# Mutating a nanobody against a 2Fe-2S ferredoxin-type protein

The target is a 2Fe-2S ferredoxin-type domain-containing protein from Pseudomonadota.

Target sequence: MPRIKFVEHDGTVHEVDVDSGSSLMKAAIDNLVPGIDADCGGECSCATCHVVLTDDWFKRLGSPVDREEEMLDMNPERRDTSRLSCQIRISEELEGIEVLLPEFQF

Starting nanobody, numbered sequentially like the target: EVQLVESGGGQVETGGSLRLSCQASGSIDSIRFVAWFRQRPGKEREFVATIYIATGTTTYGSSVKGRFTISRDNAKSTVYLQMNSLKPEDTAVYYCYAAQPGSNSWGQGTQVTVSS

A model of the two together, with the target as the first chain:
Amino acid sequence: MPRIKFVEHDGTVHEVDVDSGSSLMKAAIDNLVPGIDADCGGECSCATCHVVLTDDWFKRLGSPVDREEEMLDMNPERRDTSRLSCQIRISEELEGIEVLLPEFQF
Amino acid sequence: EVQLVESGGGQVETGGSLRLSCQASGSIDSIRFVAWFRQRPGKEREFVATIYIATGTTTYGSSVKGRFTISRDNAKSTVYLQMNSLKPEDTAVYYCYAAQPGSNSWGQGTQVTVSS
């Protein structure tokens, strides 16, 4: 079970152990991590599951493409390492990932 | 393409009020939300308020909550920011922002100056 580290805007840390196969967004919601709204239920039709990754993890996971890129373009606080957490599938390779939760979702 | 025109900025004394307007034109039918941001002297642009067009749901930055109100008039394609109890730290250029999937636009900004 990979360990995921969610970090709220104020620095509050939530470390959760989650099974592979679900999305990063679902892991946050199921573990009551605040800061992800998930209005669209994970189908990338909204942008309220915005997260910011470290440079290392962004490089490993790759840039957003197609629909994810289109939805991220709506976010006025998009950062260089922004992703939509509904598009990140949990695997053992995510062990120790640090996921920053922005103060506002858009 | 969406075009945004802000108006209503100006100079006001501490404790005063102003109402900013953001009028949208162009391909506006798919706009998901409109937001206000501001840039204070020497600071980065910061979030002020958002309104989601379909639901009317609003969100505010902590420094303006309770003093500012965002609203909309769909018939005029206009979003307002009512700013009450203004303080010198509210002095900034205020920018309107509109977004829809695959497209976003910023206005050119309107200056608000709050004197002591």

All structures and binding effects here are computed, not measured.

## F33M and G102D

Can the nanobody trade a ring for methionine and a glycine for aspartate? Its Phe33, in CDR1, rests against target Met74, Pro76 and Phe106, while Gly102, in CDR3, shares a backbone hydrogen bond with target Glu70.

Predicted binding is sharply reduced, with no reliable pose. Losing the ring could be responsible, as could placing an acid near Glu70.

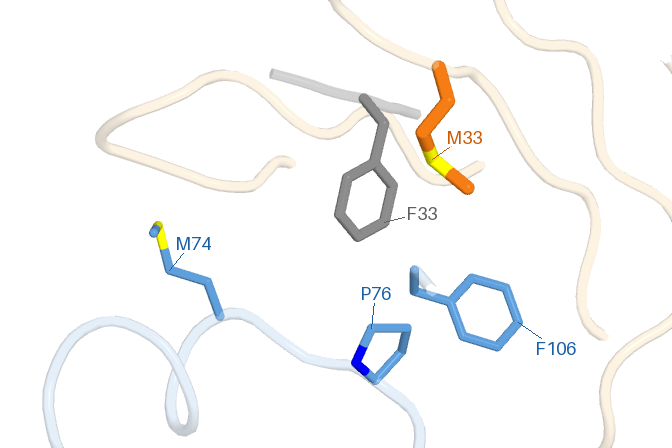
F33M with target Met74, Pro76 and Phe106; in close-ups, old side chains are gray, new ones orange and target residues blue. The close-ups each come from a single predicted structure, whose polar contacts are dashed; some don't hold up in repeat predictions, and the text doesn't count them.

## N104H

What does histidine do in place of CDR3's Asn104, which hydrogen-bonds to the backbone of target Asp73?

Predicted binding improves, and this design becomes the incumbent, the best so far. His104 keeps that bond and also reaches the Asp73 side chain, while the nanobody's Ser103 backbone bonds to Asp73 too. Fuller pairing with this acid probably explains the gain.

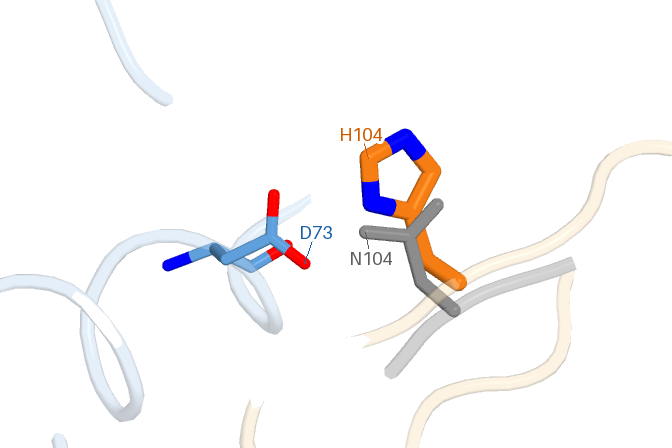
N104H with target Asp73.

## Y52F, T55S and T57K

How does CDR2 take these mutations? Tyr52 only grazes target Phe106, and neither threonine makes lasting contact.

The result is a predicted gain, and all three carry forward. Phe52 settles against target Thr48 and Phe106, Lys57 forms a salt bridge with target Asp37, and Ser55 stays clear. Closer packing and charge pairing are both plausible contributors.

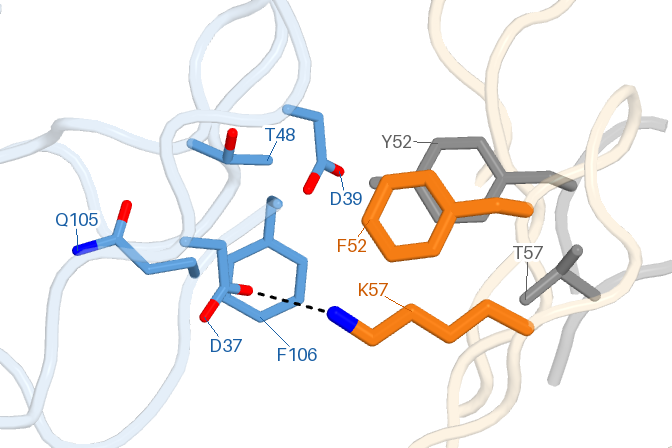
Y52F and T57K with target Asp37, Asp39, Thr48 and Phe106.

## Y97V and G102N

Will valine and asparagine serve in CDR3? Tyr97 hydrogen-bonds to the backbone of target Met74 and leans on Pro76; Gly102 bonds to target Glu70.

A large predicted loss follows, without a dependable pose. Valine lacks tyrosine's reach and hydroxyl, and asparagine may crowd the spot glycine occupies.

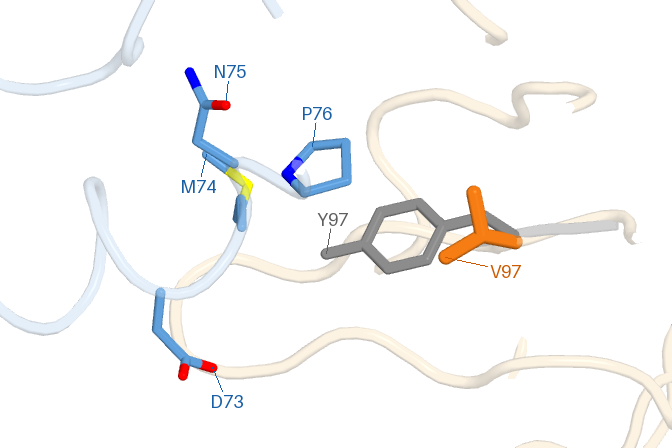
Y97V overlaid on the earlier pose, with target Met74 and Pro76.

## F33W, P101G and G102D

What about a bigger ring and an altered CDR3? Phe33 touches target Met74, Pro76 and Phe106, Pro101 lies against target Met71 and Met74, and Gly102 holds Glu70's backbone.

Predicted binding falls steeply, and the complex cannot be modelled with confidence. Tryptophan's bulk, the loss of proline's rigidity and the added acid are all suspects.

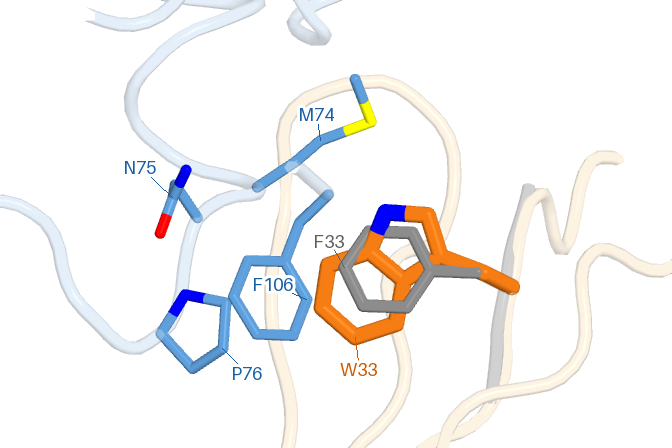
F33W overlaid on the earlier pose, with target Met74, Pro76 and Phe106.

## F33K, F52W and Q100K

Do lysines and a tryptophan suit this surface? Phe33 and Phe52 both meet target Phe106, and CDR3's Gln100 brushes target Met74.

This design brings a large predicted loss and no trustworthy pose. Lys33 would put a charge among nonpolar target residues, a likely cost, though the other mutations may contribute.

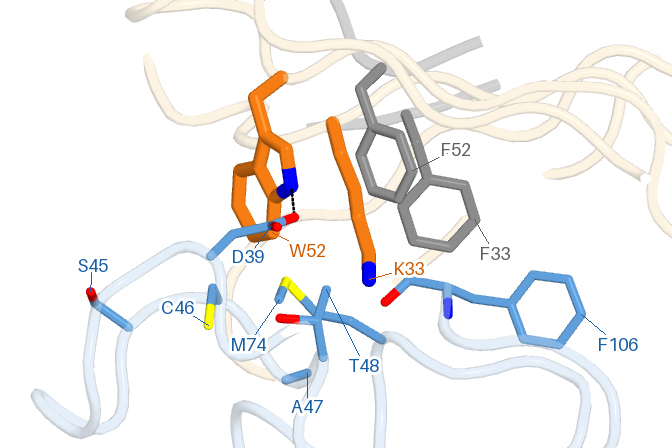
F33K and F52W with target Thr48, Met74 and Phe106.

## F33Y and Y97R

Can the residues around target Met74 and Pro76 be more polar? Phe33 touches both, while Tyr97 bonds to Met74's backbone and contacts Pro76.

Predicted binding is greatly reduced, leaving the pose uncertain. This greasy patch may accommodate an extra hydroxyl or a charge poorly.

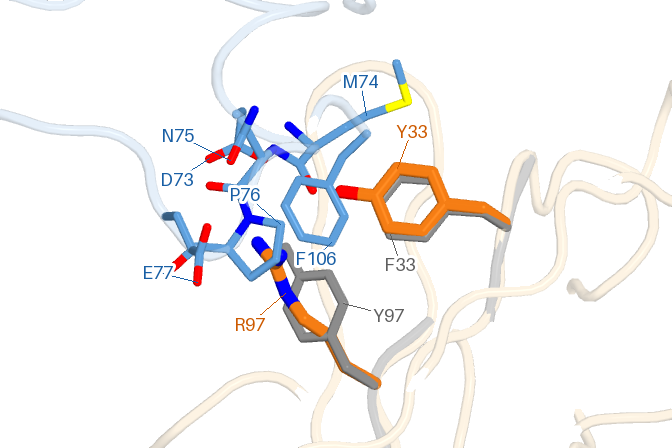
F33Y and Y97R overlaid on the earlier pose, with target Met74, Pro76 and Phe106.

## F52H, Q100E and P101A

What happens with histidine, glutamate and alanine? Phe52 contacts target Thr48 and Phe106, Gln100 skims Met74, and Pro101 sits against Met71 and Met74.

Predicted binding is reduced. His52 only brushes Phe106, and Ala101 and Glu100 only graze Met74. Thinner nonpolar packing is the likely cause, though the added negative charge may matter on this acidic target.

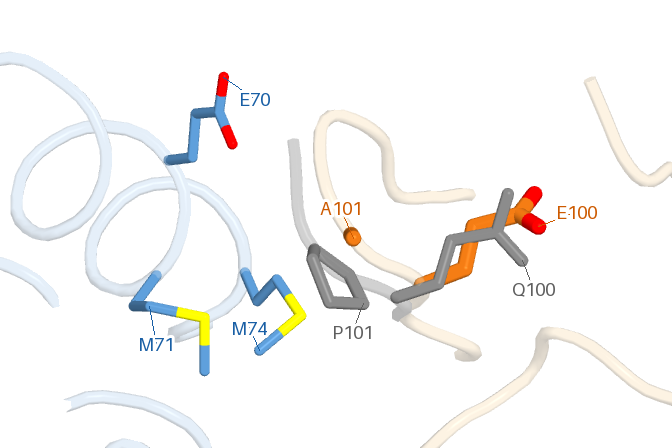
P101A and Q100E with target Glu70, Met71 and Met74.

## R32N and T58L

How do asparagine and leucine compare here? CDR1's Arg32 bonds to the backbone of target Ser45 and touches Met74, but lies near the target's similarly charged Arg67. CDR2's Thr58 has no stable contact.

Predicted binding is improved, making this the incumbent. Asn32 gives up the hydrogen bond but keeps Met74, against which the nanobody's Tyr97 now also rests. Relief of charge repulsion may explain the gain, although Leu58, still off the target, could help indirectly.

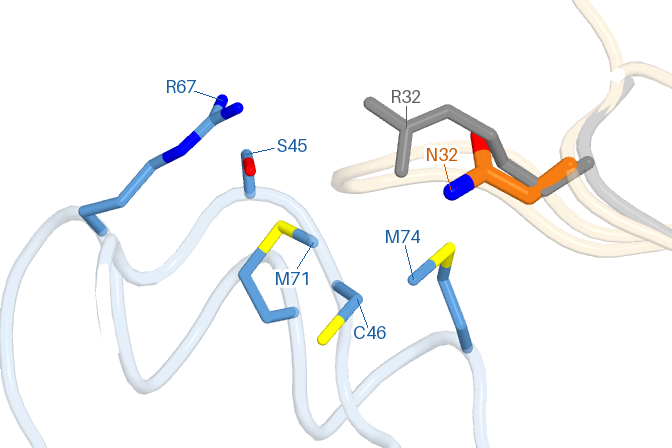
R32N with target Ser45, Arg67 and Met74.

## F33M and S103A

How does methionine fare with a different partner mutation? Phe33 spans target Met74, Pro76 and Phe106, and CDR3's Ser103 bonds to target Asp73 through its backbone.

The predicted loss is large. Ala103 preserves the backbone bond, whereas Met33 keeps Pro76 and Phe106 but loses Met74. That points toward the missing ring, without clearing S103A.

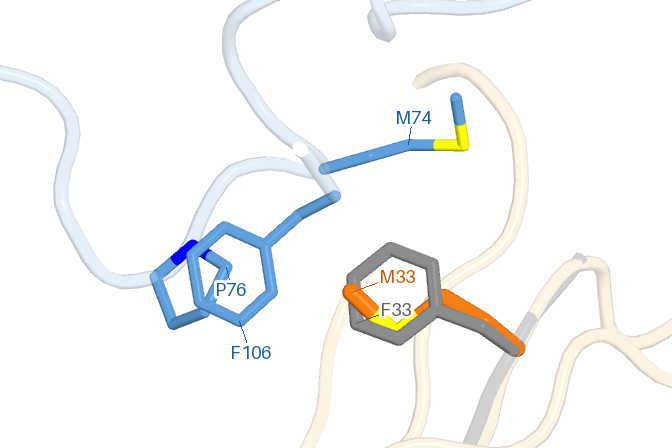
F33M with target Met74, Pro76 and Phe106.

## I31L and N32K

What do leucine and lysine bring to CDR1? Ile31 makes no steady contact, and Asn32 touches target Met74.

They bring a predicted loss. Leu31 stays clear, while Lys32 keeps Met74, touches target Cys46 and bonds to the backbones of Cys46 and Phe106. His104 also presses against target Asp73. However, Phe33 and Tyr97 lose their packing with Met74, and Phe52 loses target Thr48. The long, charged side chain may win its bonds at its neighbours' expense.

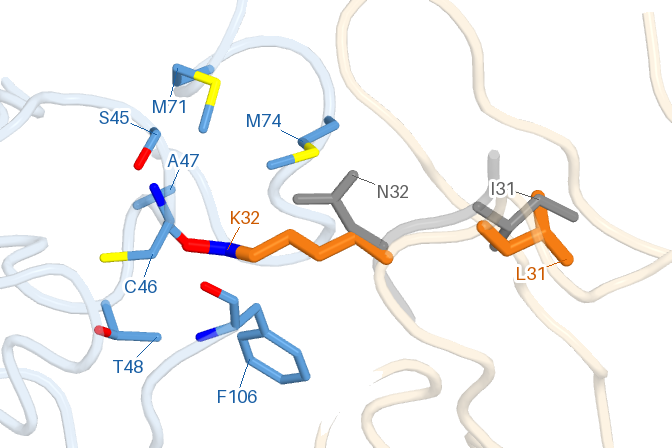
N32K and I31L with target Cys46, Thr48, Met74 and Phe106.

## F52Y, A54S and H104K

Do added hydroxyls and a lysine make a difference? Phe52 meets target Thr48 and Phe106, CDR2's Ala54 has no lasting contact, and His104 hydrogen-bonds to target Asp73.

Predicted binding drops. Tyr52 loses Thr48, Ser54 stays clear, and Lys104 forms a salt bridge with Asp73. Pro101 gains target Glu70, but Gly102's bond to it goes, as does Tyr97's packing with Met74. Either the CDR2 or the CDR3 changes could account for the loss.

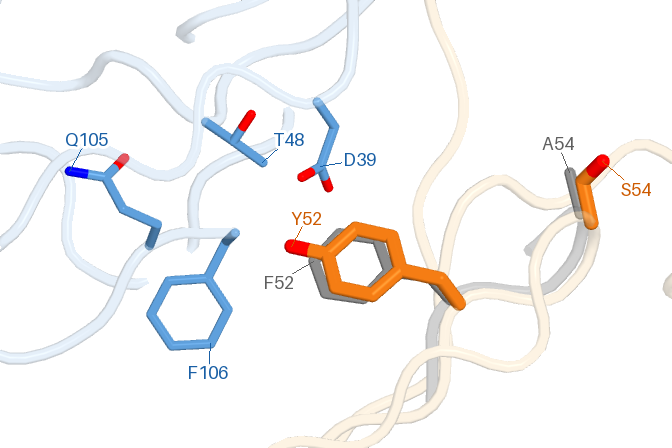
F52Y and A54S with target Thr48 and Phe106.

## Q100L

Does a nonpolar side chain matter where Gln100 just skims target Met74?

Predicted binding is essentially unchanged, so the incumbent stays. Leu100 makes equally glancing contact, suggesting it has little surface to bury.

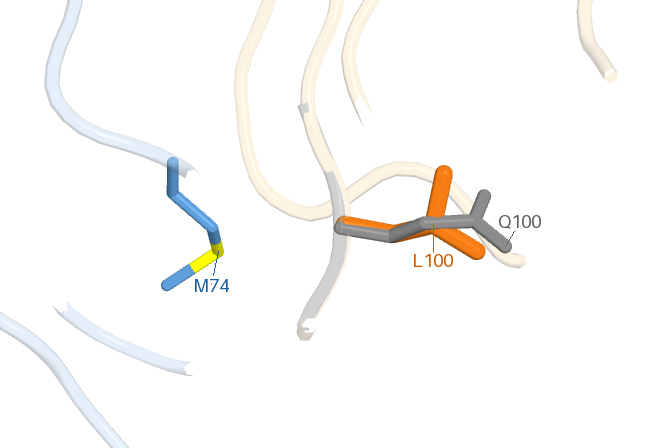
Q100L with target Met74.

## F33Y, K57D and Y97F

What if the aromatics swap and a charge flips? Phe33 and Tyr97 both contact target Met74 and Pro76, Tyr97 also through a hydrogen bond. Lys57 by now pairs with both target Asp37 and Asp39.

Predicted binding is heavily reduced, and no convincing pose emerges. Asp57 would face like charges, Phe97 lacks the bonding hydroxyl, and Tyr33 adds one to a nonpolar patch. Any could be costly.

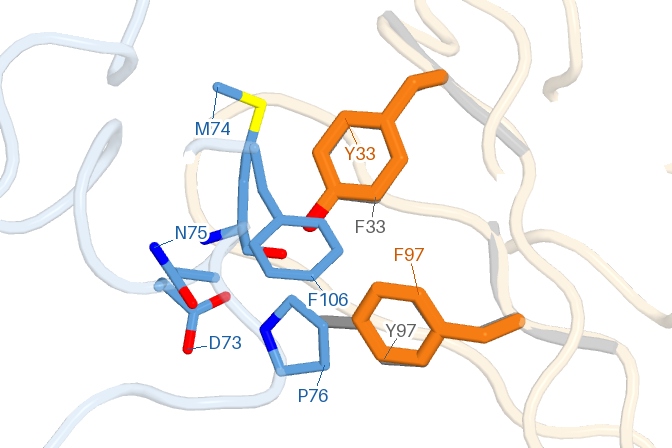
F33Y and Y97F overlaid on the earlier pose, with target Met74, Pro76 and Phe106.

## K57R, Y97I and Q100F

Can arginine, isoleucine and phenylalanine stand in? Lys57 bridges target Asp37 and Asp39, Tyr97 grips Met74 and Pro76, and Gln100 brushes Met74.

The outcome is a large predicted loss with an unresolved pose. Arginine keeps the charge and position 100 tolerated leucine, so losing Tyr97 is the leading suspect, though unproven.

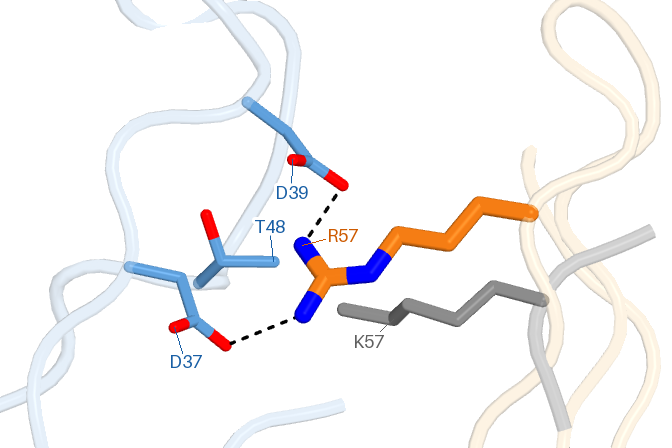
K57R with target Asp37, Asp39 and Thr48.

## H104K

What does lysine do alone, replacing the His104 that bonds to target Asp73's backbone and side chain?

Predicted binding holds about level, and the incumbent remains. Lys104 keeps the backbone bond, lies against Asp73 and forms a salt bridge, while Pro101 gains target Glu70. Losing Gly102's bond to Glu70 and Tyr97's packing with Met74 may cancel those benefits. This also implicates the CDR2 mutations in the F52Y, A54S and H104K design.

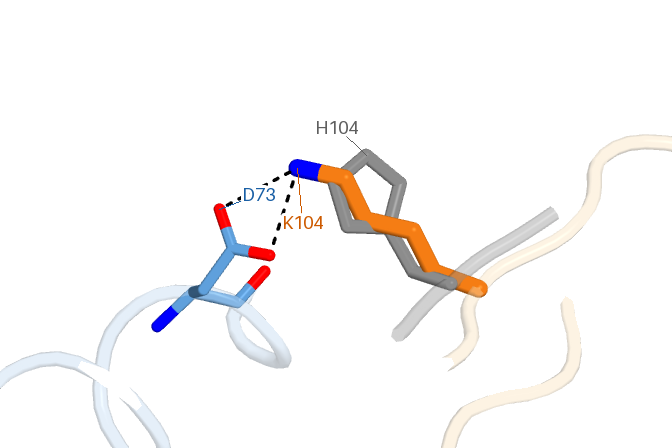
H104K with target Asp73.

## A99P and G102V

How does CDR3 respond to more constrained residues? Ala99 touches target Met74, and Gly102 bonds to target Glu70's backbone.

Predicted binding is much reduced. Pro99 keeps Met74, but Val102 makes no steady contact. Asn32 and Phe33 also lose Met74, and Phe52 loses target Thr48. A reshaped loop may be shifting the whole interface.

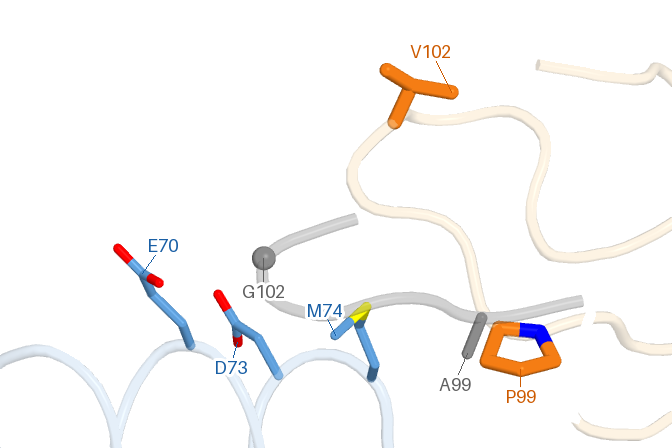
A99P and G102V with target Glu70, Asp73 and Met74.

## What this target wants

The best design carries R32N, Y52F, T55S, T57K, T58L and N104H, with a confidently modelled interface and a large predicted gain over the start.

Final sequence: EVQLVESGGGQVETGGSLRLSCQASGSIDSINFVAWFRQRPGKEREFVATIFIASGKLTYGSSVKGRFTISRDNAKSTVYLQMNSLKPEDTAVYYCYAAQPGSHSWGQGTQVTVSS

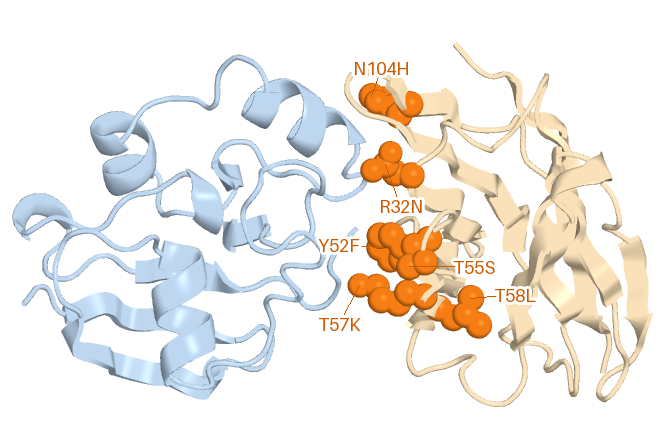
The final complex, with the target pale blue, the nanobody pale orange and mutated side chains as orange spheres.

The predictions favor nonpolar, largely aromatic cover for target Met74, Pro76 and Phe106. The nanobody's Phe33 and Tyr97 sit at the centre, with Ala99 and Pro101 against Met74 and Phe52 reaching Thr48 and Phe106. Framework Phe37, Phe47 and Trp106 extend that surface, though they are never varied.

For the target's acids, the predictions favor lysine at nanobody position 57, facing Asp37 and Asp39, and histidine or lysine at 104, facing Asp73. Glycine at 102 supports a backbone bond to target Glu70. Near target Arg67, short, neutral Asn32 appears preferable to arginine or lysine.

The main things to avoid are replacing Phe33, Tyr97 or Gly102. Every design that does so suffers a large predicted loss, although each includes other mutations. Polar or larger rings at 52 also look unfavorable, and extra contacts seem worth little when they loosen the packing around target Met74.